# Reshaping a minibinder for a clostridial FAD-binding protein

The target is an FAD-binding FR-type domain-containing protein from *Clostridium thermobutyricum*, or possibly one domain of it.

Target sequence: MKNKIQINDLPTYYWKGFKDFVVYKKDYESDSVVSIYIKPKDGSKITLPKPGQFVGIRFNNLIRLYNISCIPNTDFYRLTIDLIENGKMSNYISNTIQIGDTIECTVPKGKVLM

Starting minibinder, 94 residues: SRPLTLQEINGIIGLLETLLRIAKEHKEKYGEKNLDKIVEYLKIMIVYFAEAAPDPNNIMGDLNIIMERLQSAKSVSELIRTLEDLIAEFKRRR

This is the structural model for those sequences.
């Protein structure tokens, strides 16, 4: 039997490149650690991350990589930003990004932790 | 994160040398034109490098700093010098 659909390795709710997300929650975990919570602006589901995966974020023409820091789900990502270890631009991003802002996000990337 | 291993340092150097070659080819073909486009292209290549890395979490901070340095370049010539400086910096960490 020769089915024309060969959908083998694409994860559920996959998208190519960057997609618009909205920041809906922001937690100051400490003076140097900020978490942001993001979900698709269009209300779609997200790709289920695997442990240890990261995303690429694009905001104001800046690209940063951040670990996904929530229990895997298809509704939101939590990204935790360590301002000390991620350079001066992480302070700018943390201070500038507000609830309601749009940021662009990739699907989860990186090898799975075992 | 932990200190970079020799393999991680060599991987980053290899990445930077590839980016340098691409930036030099861009300058040869286009001169100082389209700085924003070449910088964006190089940053996307860094994202792909991180995706393929054995332990992306350990090198992510360094890659973010590299992208910040590339973004700060104000000309293609400065971008090339920045890449040369980064290569030298990582070679000293070996």
């Amino acid at each position: 039997m020769k089915n024309k659909i060969q959908i083998n390795d694409l994860p559920t709710y996959y998208w190519k490149g960057f997609k618009d997300f909205v920041v809906y929650k922001k937690d100051y975990e400490s003076d140097s650690v900020v978490s942001i919570y993001i979900k698709p602006k269009d209300g779609s589901k997200i790709t289920l991350p695997k442990p240890g995966q990261f995303v690429g974020i694009r905001f104001n023409n800046l690209i940063r990589l951040y670990n996904i820091s929530c229990i895997p789900n298809t509704d939101f990502y939590r990204l935790t930003i360590d301002l000390i270890e991620n350079g001066k631009m992480s302070n700018y991003i943390s201070n500038t990004i507000q609830i309601g802002d749009t940021i662009e996000c990739t699907v989860p990337k990186g090898k799975v932790l075992m | 994160s932990r200190p970079l291993t020799l393999q991680e340092i060599n991987g980053i150097i290899g990445l930077l040398e590839t980016l340098l070659r691409i930036a030099k080819e861009h300058k040869e073909k286009y001169g100082e034109k389209n700085l924003d486009k070449i910088v964006e292209y190089l940053k996307i290549m860094i994202v792909y490098f991180a995706e393929a890395a054995p332990d992306p979490n350990n090198i992510m901070g360094d890659l973010n700093i590299i992208m910040e340095r590339l973004q700060s370049a104000k000309s293609v010539s400065e971008l090339i010098r920045t890449l040369e400086d980064l290569i030298a910096e990582f070679k000293r960490r070996r």

The site centers on target strands that expose hydrophobic Phe54, Ile63 and Leu65, with positively charged Arg58, Arg64 and Lys109 nearby. The binder meets them with its second and third helices.

Every structure and outcome here is computed, not measured in an assay. Each mutant is made from, and compared with, the best design so far: the parent.

## 1. M67R

Binder Met67, in helix 3, rests against target Ile63 and Leu65. With arginine there, the mutant underperforms in silico. No reliable binding pose emerges, probably because a charge is costly to bury against two hydrophobic side chains.

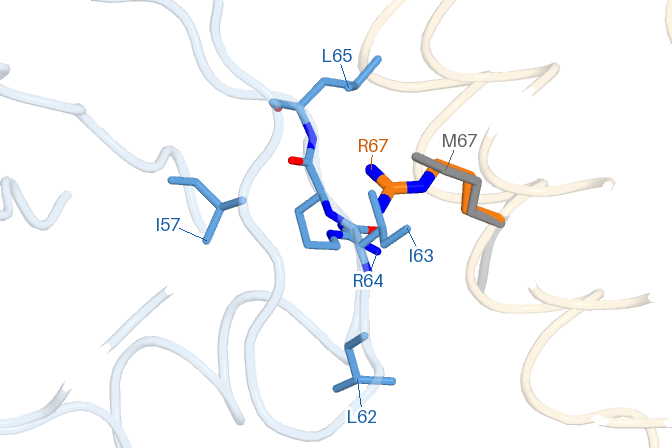
M67R overlaid on the parent's pose near target Ile63 and Leu65, with the old side chain gray, the new one orange and target residues blue. Only one of the repeated predictions is pictured each time, with dashes for its possible hydrogen bonds; the text goes by what most predictions agree on, which may be fewer bonds.

## 2. P54E

Pro54, in a binder loop, only grazes target Lys111. Swapping in glutamate leaves the modelled interface about as good as before, so the parent stays. Glu54 forms a salt bridge with Lys111, but such pairs often add little when water competes for both charges.

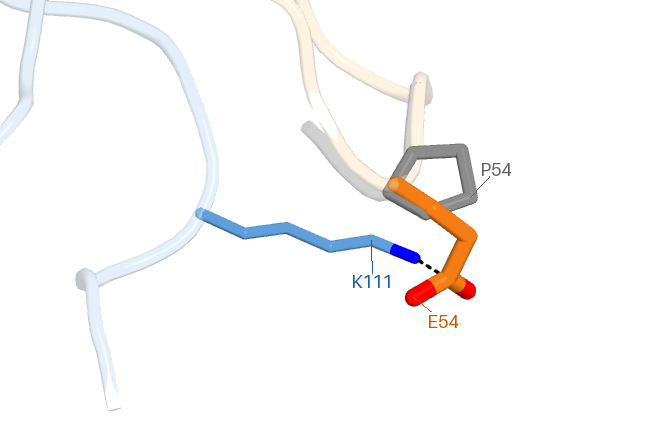
P54E beside target Lys111.

## 3. A53I

The neighboring binder residue, Ala53, also just brushes target Lys111. The modelled interface deteriorates with isoleucine, and the binder cannot be placed with confidence. So faint a contact doesn't explain this; perhaps the loop cannot accommodate a branched side chain.

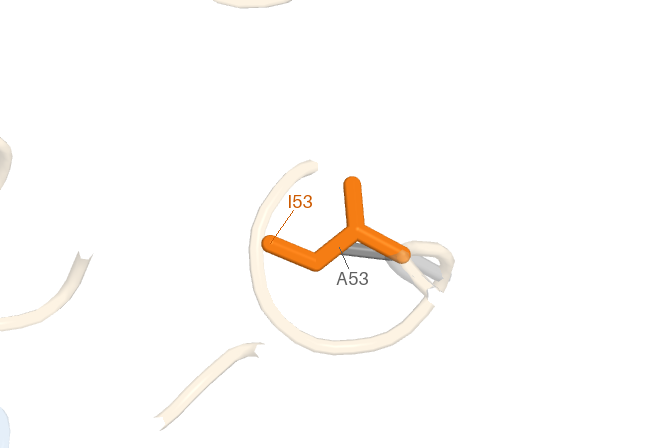
A53I, with no target residue close enough to draw.

## 4. E51D

Binder Glu51, in helix 2, lies against target Lys109 and forms a salt bridge with it. Shortened to aspartate, it gives a mutant that far outperforms the parent in silico and replaces it.

Asp51 keeps both interactions and adds a hydrogen bond to the backbone of target Gly110. Losing one methylene seems to position the carboxylate to reach both partners.

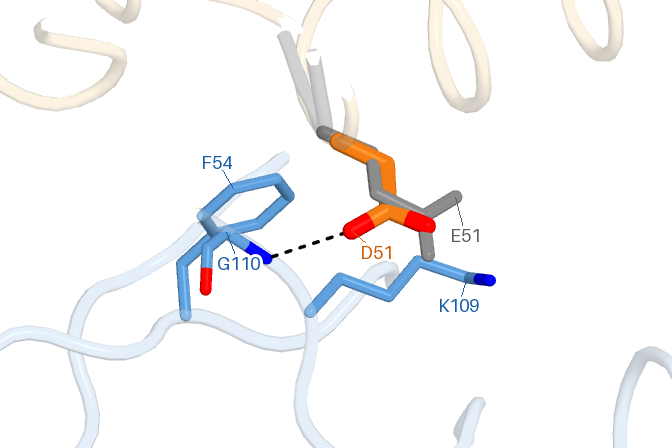
E51D with target Phe54, Lys109 and Gly110.

## 5. V47I+M67L

Binder Val47 touches target Leu65 and Lys109, while binder Met67 covers target Ile63 and Leu65. The modelled interface improves, and both swaps carry forward.

Ile47 now meets target Ile63 and Lys109, and Leu67 keeps methionine's partners. Binder Gln71 gains a hydrogen bond to the target's Ile63 backbone, though binder Asp51 and Glu68 lose their salt bridges. A closer hydrophobic fit may outweigh those losses, but neither swap can be credited alone.

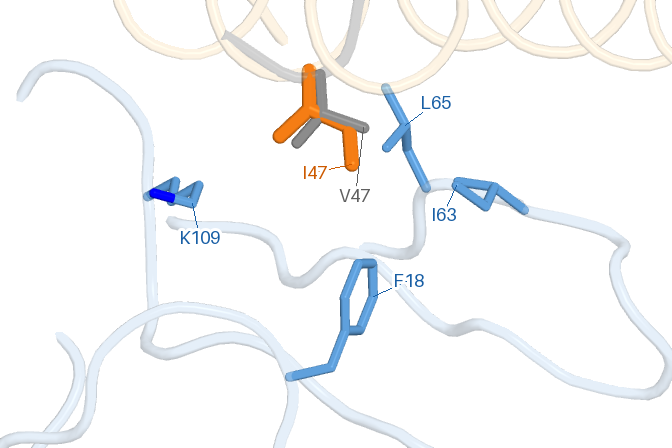
V47I among target Phe18, Ile63, Leu65 and Lys109.

## 6. P54L+Q71K

Binder Pro54 skims target Lys111; binder Gln71 touches target Leu62 and bonds to the Ile63 backbone. This mutant underperforms badly in silico and yields no dependable pose. Lysine may be unwelcome on an already positive surface, or leucine may unsettle the loop.

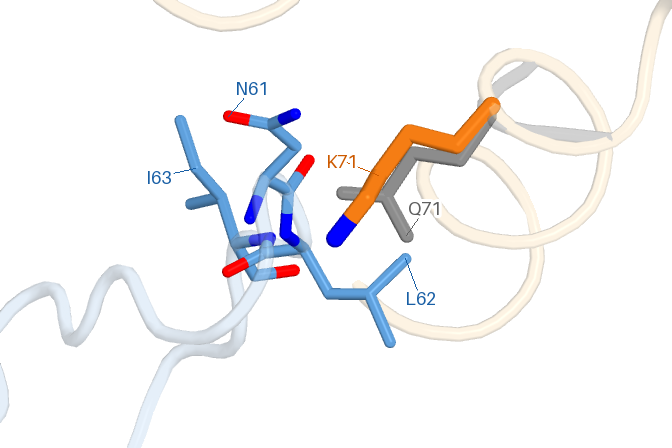
Q71K overlaid on the parent's pose, near target Asn61, Leu62 and Ile63.

## 7. D51L+N57W

Binder Asp51 contacts target Lys109 and bonds to the Gly110 backbone, while binder Asn57 hydrogen-bonds to target Asn67 and the Gly52 backbone. The modelled interface deteriorates sharply, leaving the binder's position uncertain. Trading compact hydrogen-bonding groups for hydrophobic bulk plausibly strands polar target atoms without partners.

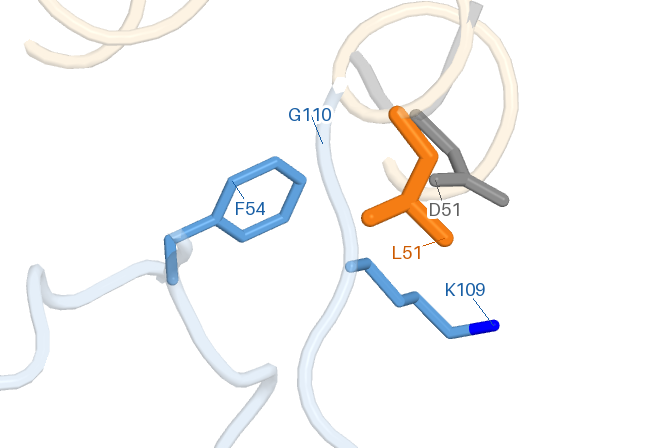
D51L overlaid on the parent's pose, near target Phe54, Lys109 and Gly110.

## 8. L67F+E68L

In helix 3, binder Leu67 sits on target Ile63 and Leu65, and binder Glu68 on target Met89. In silico, the pair underperforms. Both new side chains keep those partners, but binder Leu63 leaves target Leu65 and binder Gln71 loses its hydrogen bond. The larger ring may nudge the helix out of place.

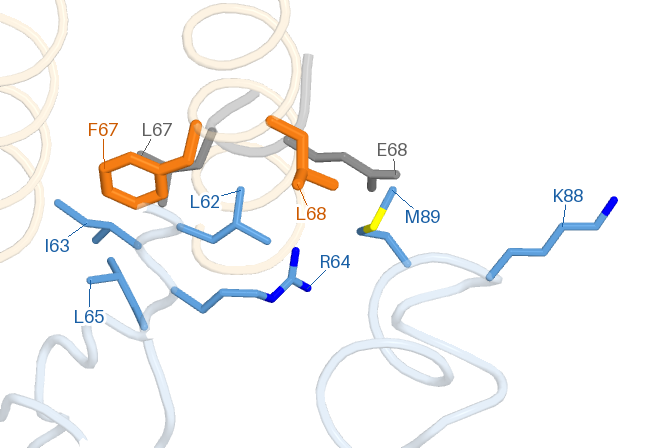
L67F+E68L facing target Ile63, Leu65 and Met89.

## 9. K43V+M60F

Binder Lys43 touches target Ile63 and bonds to the Asn61 backbone. Binder Met60 spans target Phe54, Leu65, Tyr66 and Asn67. With both swapped, the modelled interface deteriorates severely.

Val43 retains only Ile63, Phe60 only Phe54 and Asn67, and binder Ile47, Asn57 and Asn64 also lose contacts. A rigid ring probably cannot follow this surface as flexible methionine does, although valine's poor fit for helices could contribute.

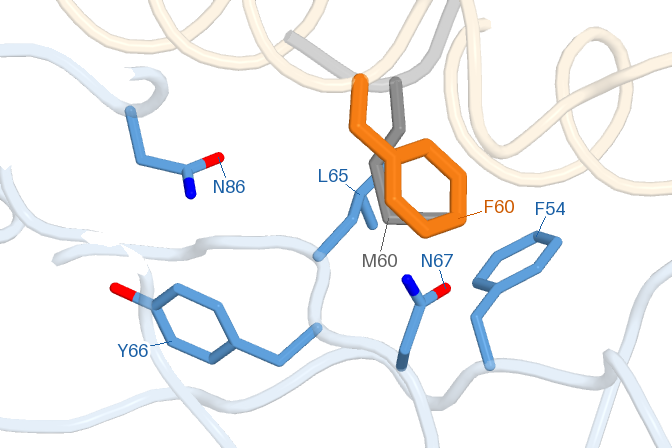
M60F against target Phe54, Leu65, Tyr66 and Asn67.

## 10. E40Q+K43A

Binder Glu40 forms a salt bridge with target Arg58, a helical turn from binder Lys43 and its contacts with target Asn61 and Ile63. The mutant outperforms in silico and becomes the parent.

Gln40 hydrogen-bonds to Arg58 and takes over the bond to the Asn61 backbone. Ala43 still touches Ile63, and binder Ile47 now reaches target Leu65. The swaps may cooperate, with glutamine doing the polar work while alanine steadies the helix.

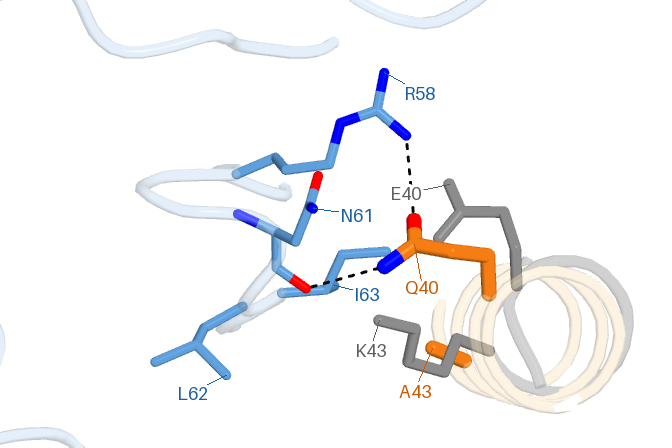
E40Q+K43A with target Arg58, Asn61 and Ile63.

## 11. I47V+D51M

Binder Ile47 contacts target Ile63, Leu65 and Lys109; binder Asp51 engages target Lys109 and Gly110. A steep deterioration of the modelled interface follows. Val47 keeps only Leu65, and Met51 touches Lys109 without bonding to Gly110. Thinner packing and the missing hydrogen bond probably both matter.

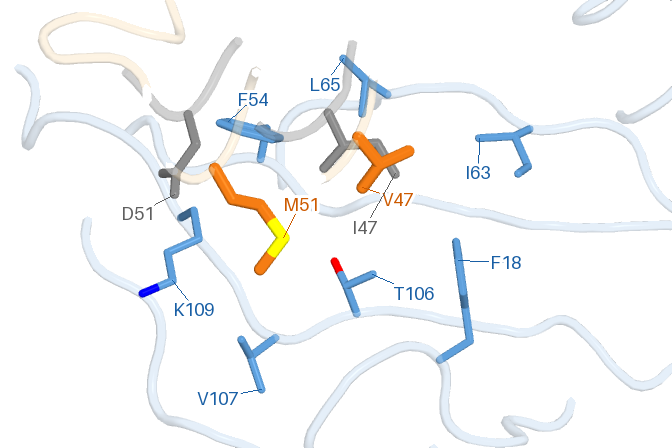
I47V+D51M near target Ile63, Leu65 and Lys109.

## 12. Y48R+E68D

Binder Tyr48 hardly reaches target Lys109. Binder Glu68 leans on target Lys88 and Met89 and bonds to the Lys88 backbone. The mutant roughly ties in silico and is not kept. Arg48 finds no lasting partner, while Asp68 exchanges Lys88 for a salt bridge with target Arg64, apparently an even trade.

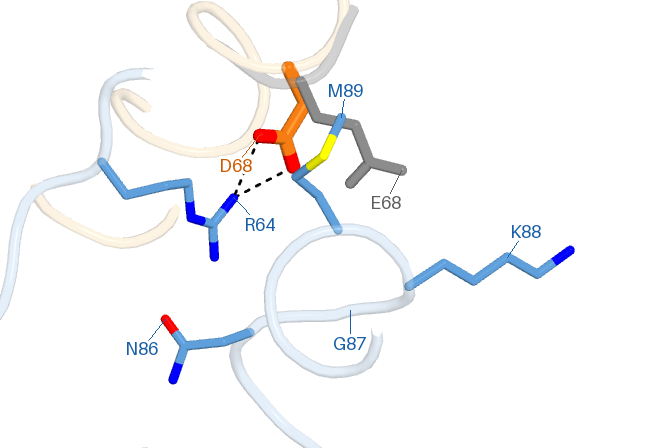
E68D with target Arg64, Lys88 and Met89.

## 13. I59V+E68D

The same swap of binder Glu68, beside target Lys88 and Met89, now accompanies one at binder Ile59, which has no consistent target contact. Again the modelled interface holds about level, and the parent stands. Asp68 pairs with target Arg64 and Val59 stays uninvolved, suggesting some latitude at both positions.

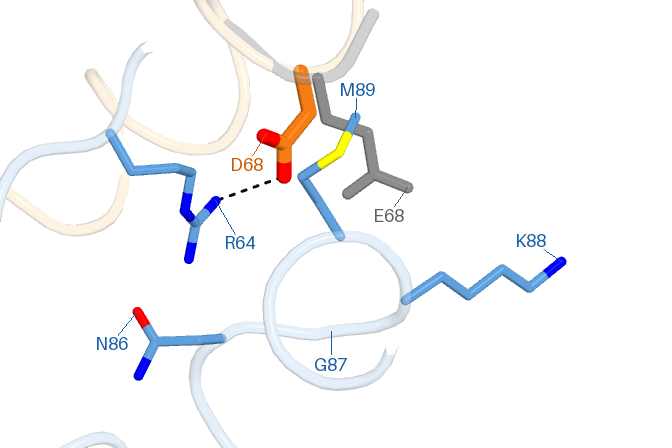
E68D near target Arg64, Asn86, Lys88 and Met89.

## 14. Q71F

Binder Gln71 meets target Leu62 and hydrogen-bonds to the Ile63 backbone. Phenylalanine performs much the same in silico and is not adopted. Its ring lies against target Leu62, Ile63 and Met89, which may offset losing both the hydrogen bond and binder Leu67's contact with Ile63.

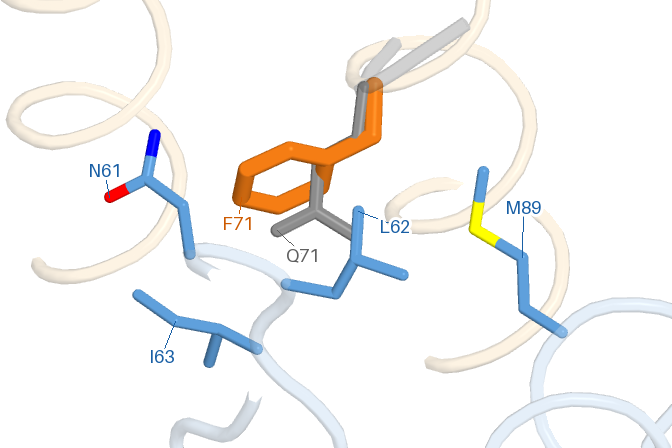
Q71F among target Leu62, Ile63 and Met89.

## 15. I47T

Binder Ile47 bridges target Ile63, Leu65 and Lys109. Given threonine instead, the design underperforms in silico. Thr47 reaches only Leu65, and binder Asn64 and Leu67 lose contacts too. This lone swap suggests that a small, polar side chain underfills the hydrophobic patch.

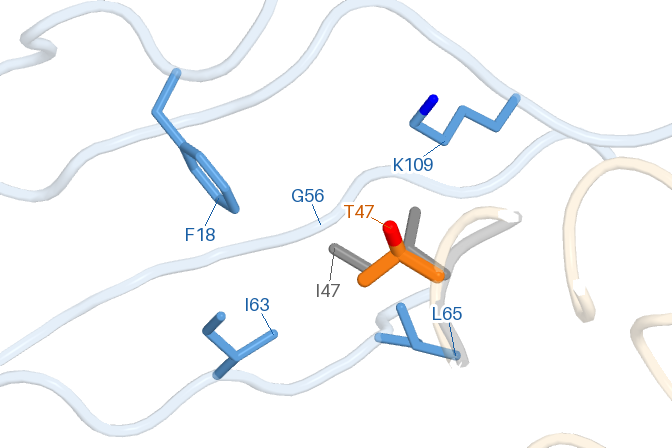
I47T with target Ile63, Leu65 and Lys109.

## 16. G61T+Q71V

Binder Gly61 lightly touches target Glu85 and Asn86, and binder Gln71 engages target Leu62 and Ile63. Here the modelled interface deteriorates. Thr61 merely grazes Glu85, and Val71 keeps only Leu62. Unlike phenylalanine, valine gives up the hydrogen bond without extra packing, a possible cause, though threonine may share the blame.

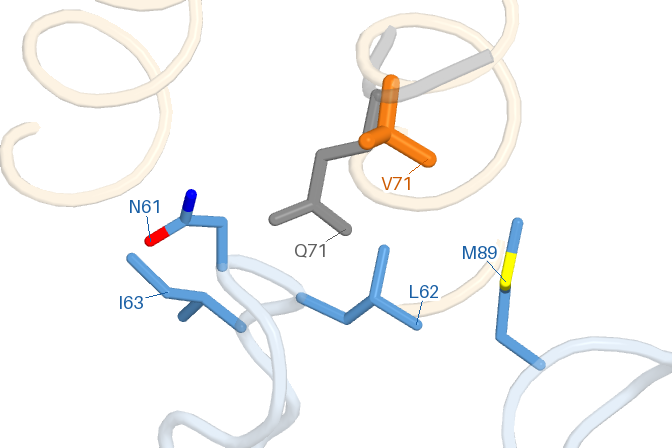
Q71V near target Leu62, Ile63 and Met89.

## 17. A50Y+D55F

Binder Ala50 rests on target Phe54, while Asp55, in the binder's loop, brushes target Leu113. The aromatic pair underperforms in silico. Tyr50 still meets Phe54, but binder Pro56 no longer does, and Phe55 finds no stable partner. Crowding around Phe54 may outweigh new contacts made by binder Glu68 and Gln71.

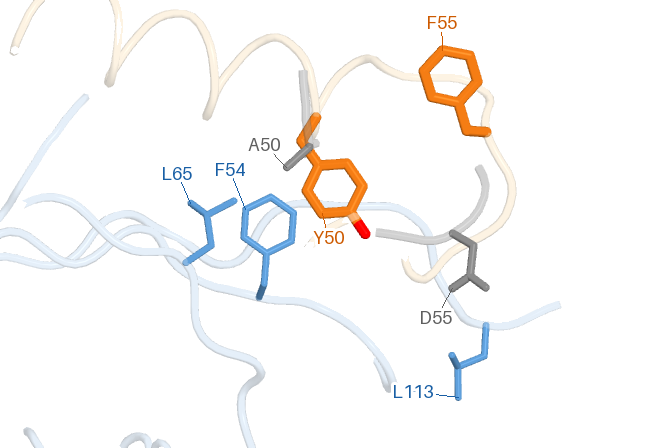
A50Y+D55F with target Phe54, Leu65 and Leu113.

## 18. N64G+E68D

Binder Asn64 nestles against target Arg64, Leu65 and Asn86, hydrogen-bonding to each; binder Glu68 contacts target Lys88 and Met89. In silico the result is roughly a draw, so the parent remains.

Gly64 only skims target Arg64, which gains a salt bridge with Asp68 and contact with binder Leu67. Binder Met60, Leu63 and Leu67 lose other packing. The contacts don't explain why so much loss is tolerated.

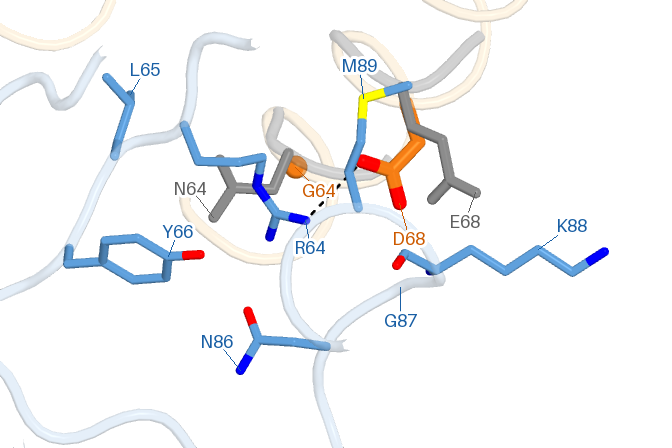
N64G+E68D near target Arg64, Leu65, Asn86 and Lys88.

## What this target wants

The best design is mutant 10, carrying E40Q+K43A+V47I+E51D+M67L. It far outperforms the start in silico, with a confidently predicted interface.

Final sequence: SRPLTLQEINGIIGLLETLLRIAKEHKEKYGEKNLDKIVQYLAIMIIYFADAAPDPNNIMGDLNIILERLQSAKSVSELIRTLEDLIAEFKRRR

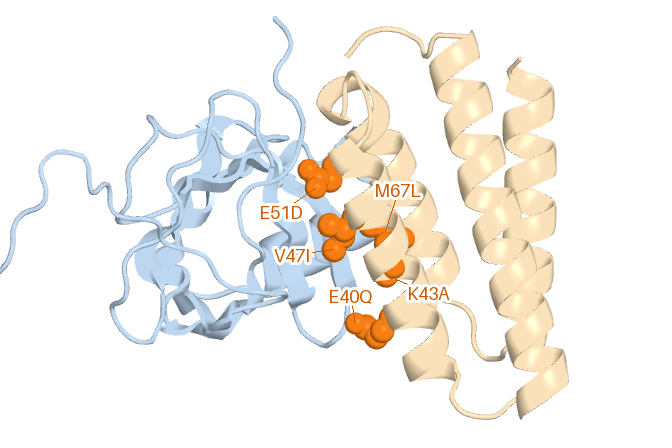
The final complex, with the target pale blue, the binder pale orange and side chains that differ from the start as orange spheres.

The predictions favor medium-sized hydrophobic side chains over target Phe54, Ile63 and Leu65: binder Ile47, Met60 and Leu67, flanked by small Ala43 and Ala50. Around them, they favor polar groups that reach the target's backbone. Binder Asp51 is the clearest case, while the evidence for Gln40 and Asn57 comes from paired swaps.

Binder position 68 accepts either acid, position 71 takes glutamine or phenylalanine, and Asn64 appears replaceable, at least alongside Asp68. Extra salt bridges bring no clear predicted gain.

On the binder, the predictions argue against arginine at 67, threonine at 47 and isoleucine at 53. Less certainly, since these swaps came in pairs, they disfavor aromatic rings at 50, 57, 60 and 67, and hydrophobic replacements for Asp51.